# Designing a minibinder against a Vibrio DinB family protein

A helical protein surface that mixes aromatic, aliphatic and charged side chains poses a double problem. A binder must cover the nonpolar groups while leaving the polar ones a partner or access to water. Here an 89-residue minibinder faced such a site on a DinB family protein from Vibrio. Nothing was measured experimentally: all structures and binding effects were computational predictions.

Target sequence: MQSLLKVFEYKFWSDTRLLEAIGALDKESSLYAFCCQQLNHMVIVEELFQSRLLDQSPPHKETNTLSVPNFEELEQRLISSNSWYLKQVQSTATDALSSDVNFVFADGKQGSMTIYEIFFHISNHATYHRSAIGHRIEYEGFVRPADTYSLYIHVAEPERRTKS

Starting binder sequence: VDEELKELVESEKFKRVAEIYGSPKTFKRFVKFFLEYLKDDKEVLELLKSLTDRQLALFFMSFLGDGMKNPEKFAEYIKSEEFKKYLGL

Each trial altered the baseline, the best design up to that point. Mutations always refer to the binder.

## Helix 2, the adjoining loop and helix 5

The first trial was Y21G+S62D. Binder Y21 had packed against target W13 and Y152 and hydrogen-bonded to Y152, while binder S62 had hydrogen-bonded to target K87. With both mutations in place, the binder was predicted to underperform the baseline, and no reliable binding mode emerged. Removing the aromatic ring was a plausible cause, although the aspartate could also have contributed.

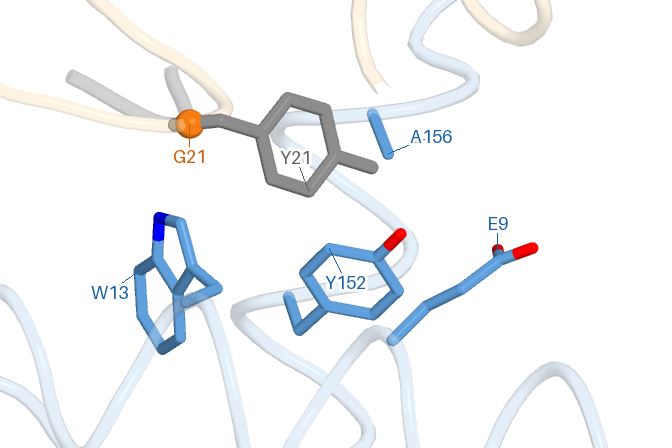
Y21G is shown with target E9, W13, Y152 and A156, with the old side chain gray, the new one orange and target residues blue. Throughout, dashed lines are the polar contacts of just the one model drawn; the description keeps to bonds found in a majority of the models.

S23A changed a loop serine that only grazed target E20. The predicted outcome against the baseline was a loss. Alanine brushed target T16 and E20, but binder Y21 lost its hold on target Y152, and binder G65 lost a backbone hydrogen bond to target S80. The serine may have helped shape the loop that followed Y21.

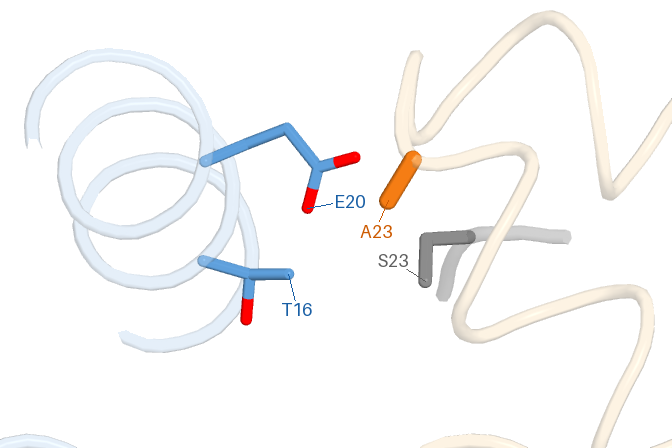
S23A is shown with target T16 and E20.

G65V added a side chain in helix 5, where the glycine backbone had hydrogen-bonded to target S80. The substitution sharply reduced predicted affinity, and the complex could not be modelled with confidence. Glycine lets helices approach closely, and a branched valine probably had no room.

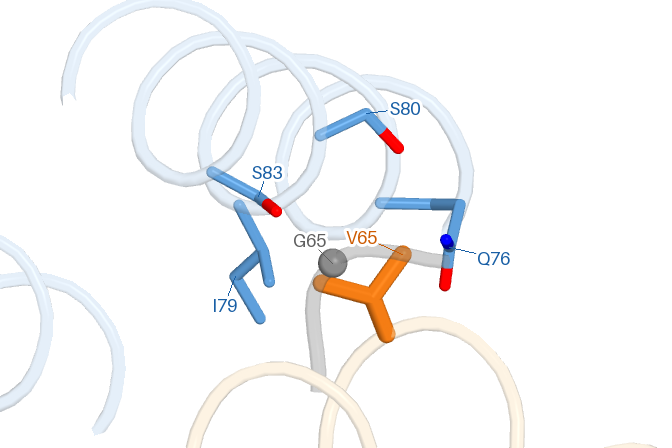
G65V is shown with target Q76, I79, S80 and S83.

R16F replaced a helix 2 arginine that had no persistent contact with the target. The variant behaved in the model as an improved binder and became the baseline. Phenylalanine lay against target P158, and binder K69 gained a hydrogen bond to target S80. Aromatic rings stack well on proline, so the mutation likely put an idle position to use.

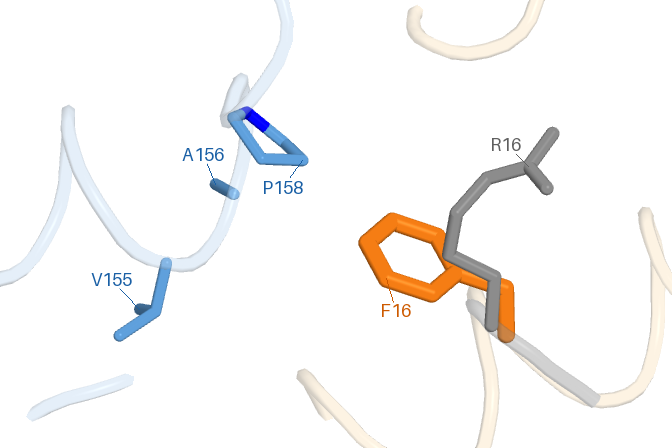
R16F is shown with target V155, A156 and P158.

Y21F removed only the hydroxyl from the tyrosine that contacted target W13 and Y152. The prediction pointed to a probable loss in affinity. The ring still met both residues and also reached target F12, but the hydrogen bond to Y152 was gone. That bond was apparently worth more than the added packing.

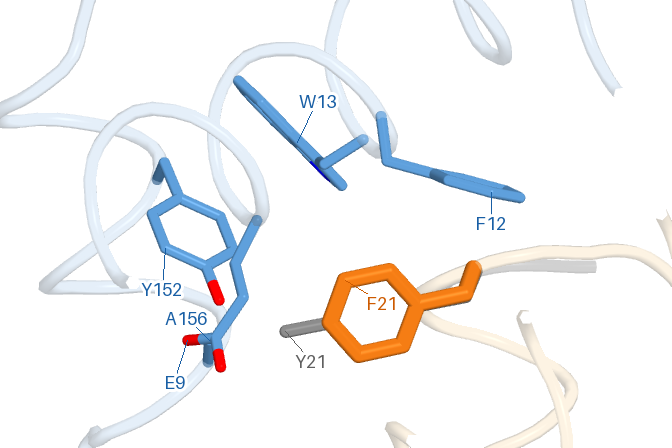
Y21F is shown with target E9, F12, W13, Y152 and A156.

## Helices 5 and 7

S62L enlarged a serine that now only skimmed target S83 and K87. With leucine in place, the binder was predicted to match the baseline, which was retained. Leucine packed against both residues, and the backbones of binder M61 and G65 bonded to S83. However, binder D66 lost its bond to S83, and binder Y77 and Y86 lost packing on target K87 and L86, respectively. The changes seemed to cancel.

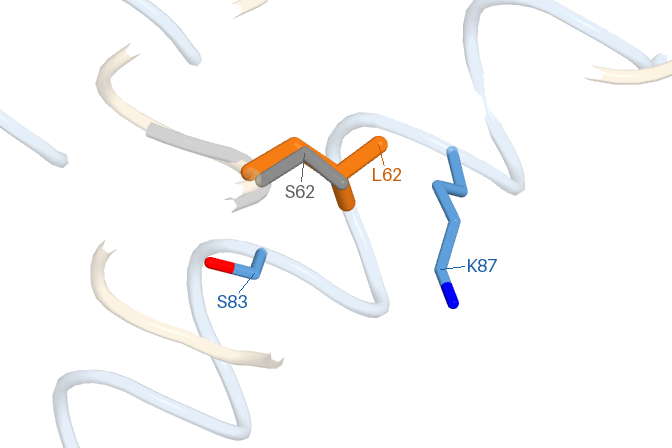
S62L is shown with target S83 and K87.

L87F altered a helix 7 leucine in marginal contact with target Q90. The computed outcome relative to the baseline was a loss. The ring found no lasting partner, and binder D66, Y77 and Y86 gave up the same contacts as with S62L. The extra bulk may have displaced its neighbours with little return.

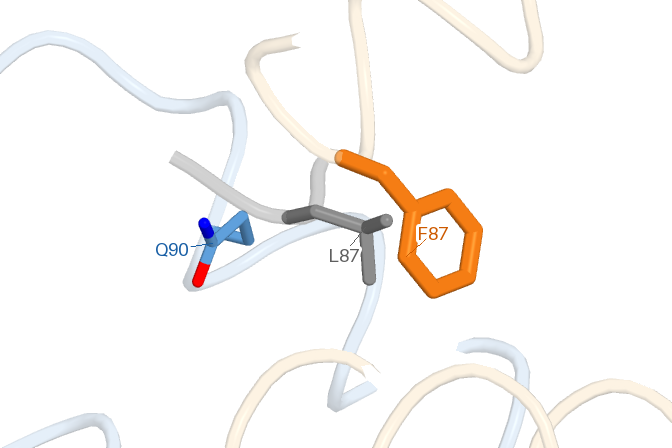
L87F is shown with target Q90.

R54W replaced a helix 5 arginine that formed a salt bridge with target E9 but sat near the like charge of target K6. The substitution reduced predicted affinity. Tryptophan packed against target L5 and E9, while binder Y21 slipped off target W13. A large neutral ring appeared to be a poor trade for an ion pair on this charged patch.

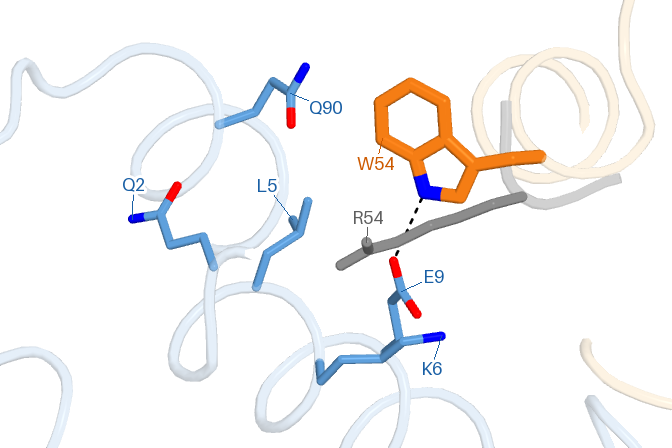
R54W is shown with target Q2, L5, K6, E9 and Q90.

## Side chains around target F12 and W13

F16R+M61F restored the original arginine in place of the ring on target P158 and changed a methionine that lay against target F12 and L86. The variant behaved in the model as a severely compromised binder. R16 again made no stable contact, whereas F61 kept both partners. Undoing R16F presumably explained part of the loss, and the rigid ring at 61 may have added to it.

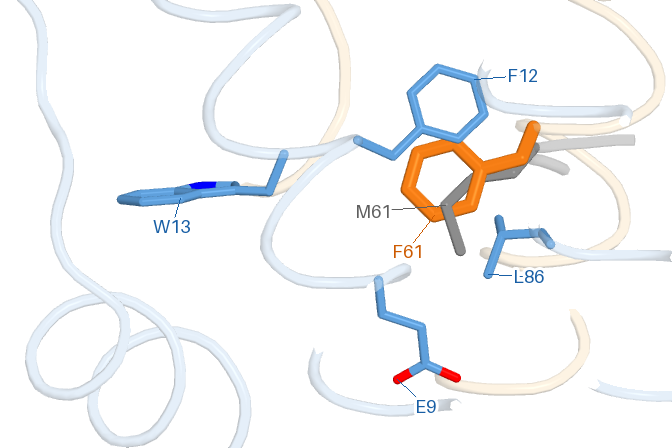
M61F is shown with target E9, F12, W13 and L86.

L58R+L64N replaced helix 5 leucines that rested on target E9 and F12, respectively. The calculation suggested a large loss in affinity and gave no dependable placement of the binder. Polar groups are costly to bury, so either mutation could have spoiled this face of the helix.

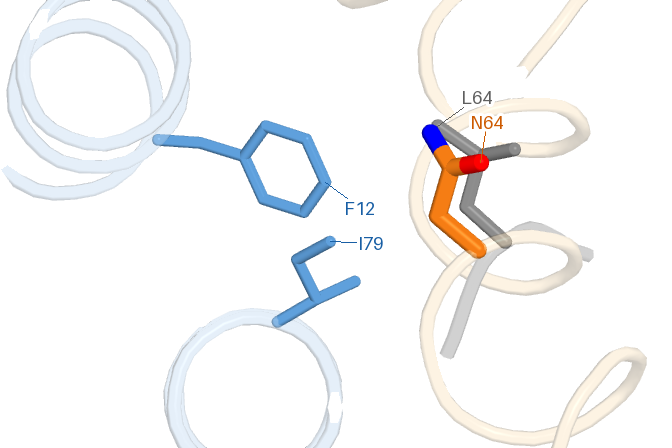
L64N is shown with target F12 and I79.

I20V shortened a helix 2 isoleucine that packed against target W13, V155 and A156 and bonded through its backbone to target R17. With valine in place, the binder was predicted to equal the baseline, so isoleucine stayed. Valine kept only the A156 contact and the backbone bond, while binder R54 gained a hydrogen bond to target Q2. The position evidently tolerated a slightly smaller branched residue.

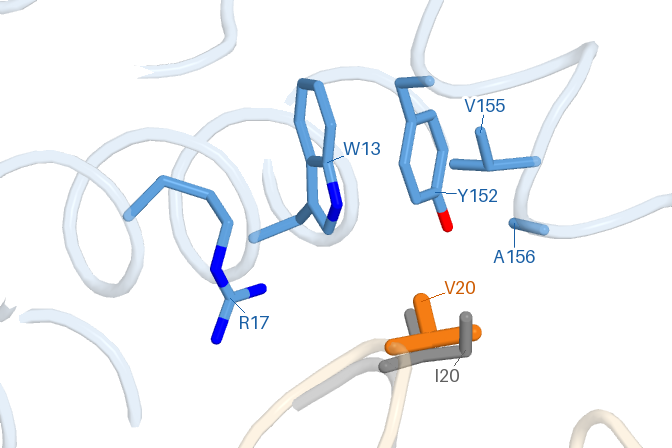
I20V is shown with target W13, R17, Y152, V155 and A156.

I20Y+Y86Q changed that isoleucine together with a helix 7 tyrosine, which lay across target L86, K87 and Q90 and made a backbone hydrogen bond to Q90. The predicted outcome was a heavy loss against the baseline, without a credible docked structure. Crowding at 20, loss of the ring at 86, or both could have been responsible.

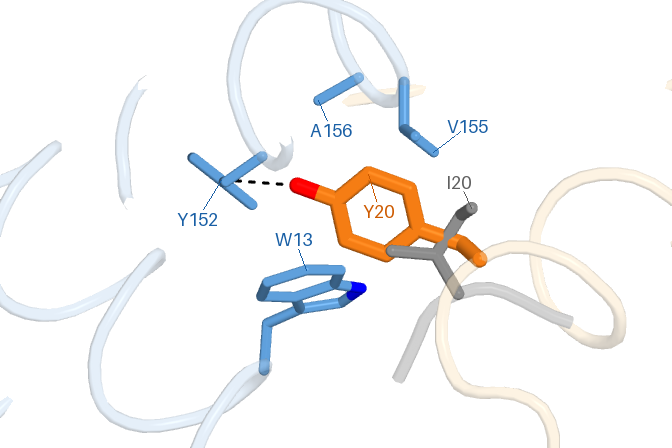
I20Y is shown with target W13, Y152, V155 and A156.

## Along helix 5 and its surroundings

T26M+K69V changed a helix 3 threonine with no regular target contact and a helix 5 lysine that hydrogen-bonded to target S80. The pair enhanced predicted affinity and was carried forward. M26 reached target T16, V69 packed against target Q76, and the backbones of binder M61 and L64 bonded to target S83 and Q76, respectively. Although binder D66, Y77 and Y86 lost contacts, helix 5 may have seated better. Neither mutation could be credited alone.

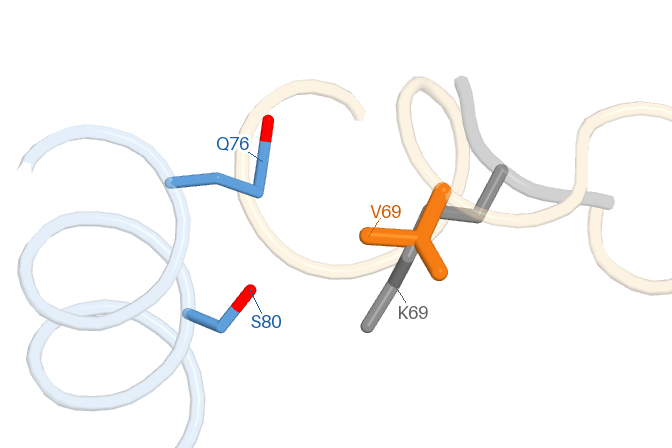
K69V is shown with target Q76 and S80.

F16H+M61L altered the phenylalanine, now only lightly touching target V155, A156 and P158, and the methionine on target F12 and L86. The variant behaved in the model as a badly compromised binder. Histidine made no consistent contact, and leucine kept the packing but lost the backbone bond to target S83. A more polar ring and a branched chain might each have fitted less well, though these modest contact changes did not explain the size of the loss.

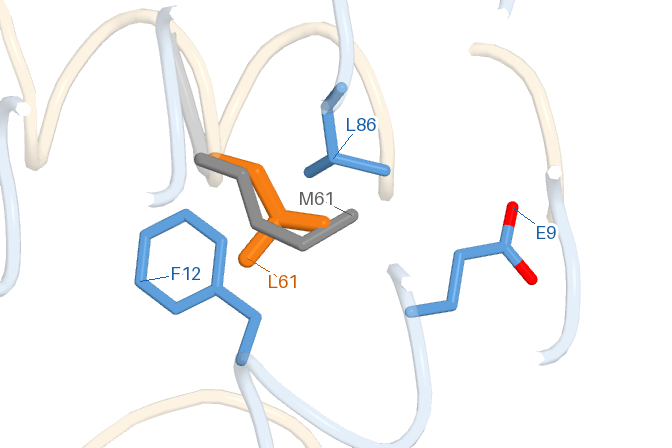
M61L is shown with target E9, F12 and L86.

R54E+N70D reversed the charge between target K6 and E9, where arginine had paired with E9, and changed a loop asparagine with no settled target contact. The prediction indicated a probable gain in affinity, and both mutations joined the baseline. E54 formed a salt bridge with K6 and packed against E9 despite their like charges, while D70 made no steady contact. Binder Y86 regained target L86. Pairing with K6 may have been the better option, but an indirect effect of D70 could not be excluded.

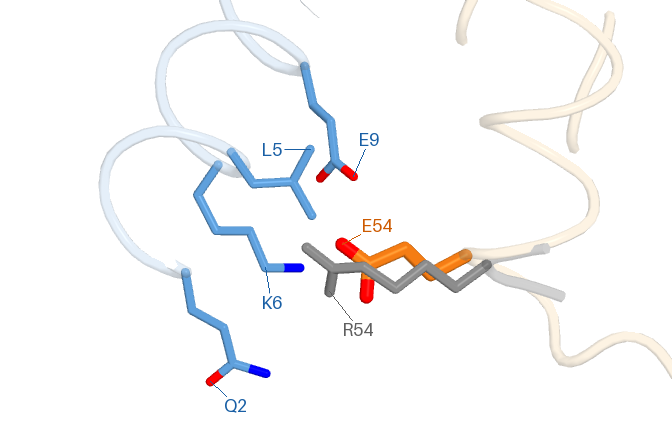
R54E is shown with target Q2, L5, K6 and E9.

## What the target wants from a binder

The best design carried R16F+T26M+R54E+K69V+N70D. It was predicted to bind far better than the starting design, with a confidently modelled interface.

Final binder sequence: VDEELKELVESEKFKFVAEIYGSPKMFKRFVKFFLEYLKDDKEVLELLKSLTDEQLALFFMSFLGDGMVDPEKFAEYIKSEEFKKYLGL

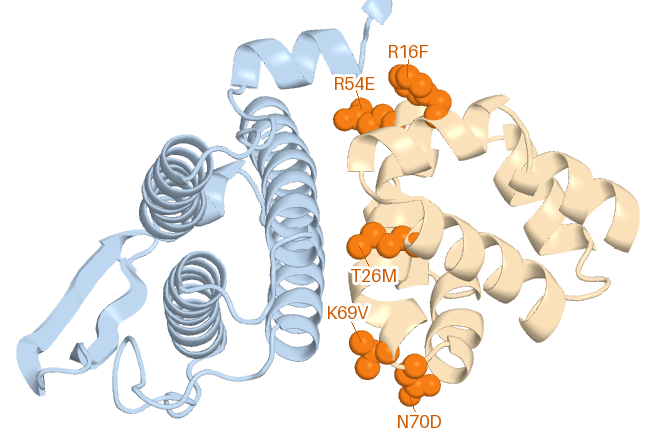
The final complex is shown with the target pale blue, the binder pale orange and the side chains that differ from the start as orange spheres.

On helix 2, the predictions favored phenylalanine at 16 against target P158, isoleucine or valine at 20 beside target A156, and tyrosine at 21 to pack on target W13 and bond to target Y152. Serine was preferred to alanine at loop position 23.

On helix 5, they favored glycine at 65 against target S80. Binder M61 and L64 covered target F12, binder D66 paired with target K87, and binder Y77 and Y86 packed around that lysine. Glutamate at 54 and valine at 69 suited target K6 and Q76, although each was supported only alongside another mutation, N70D and T26M respectively.

The predictions argued against valine at 65, tryptophan at 54, phenylalanine at 87 and removal of the Y21 hydroxyl. Paired mutations also counselled caution over replacing M61 or Y86, enlarging I20, or making L58 and L64 polar.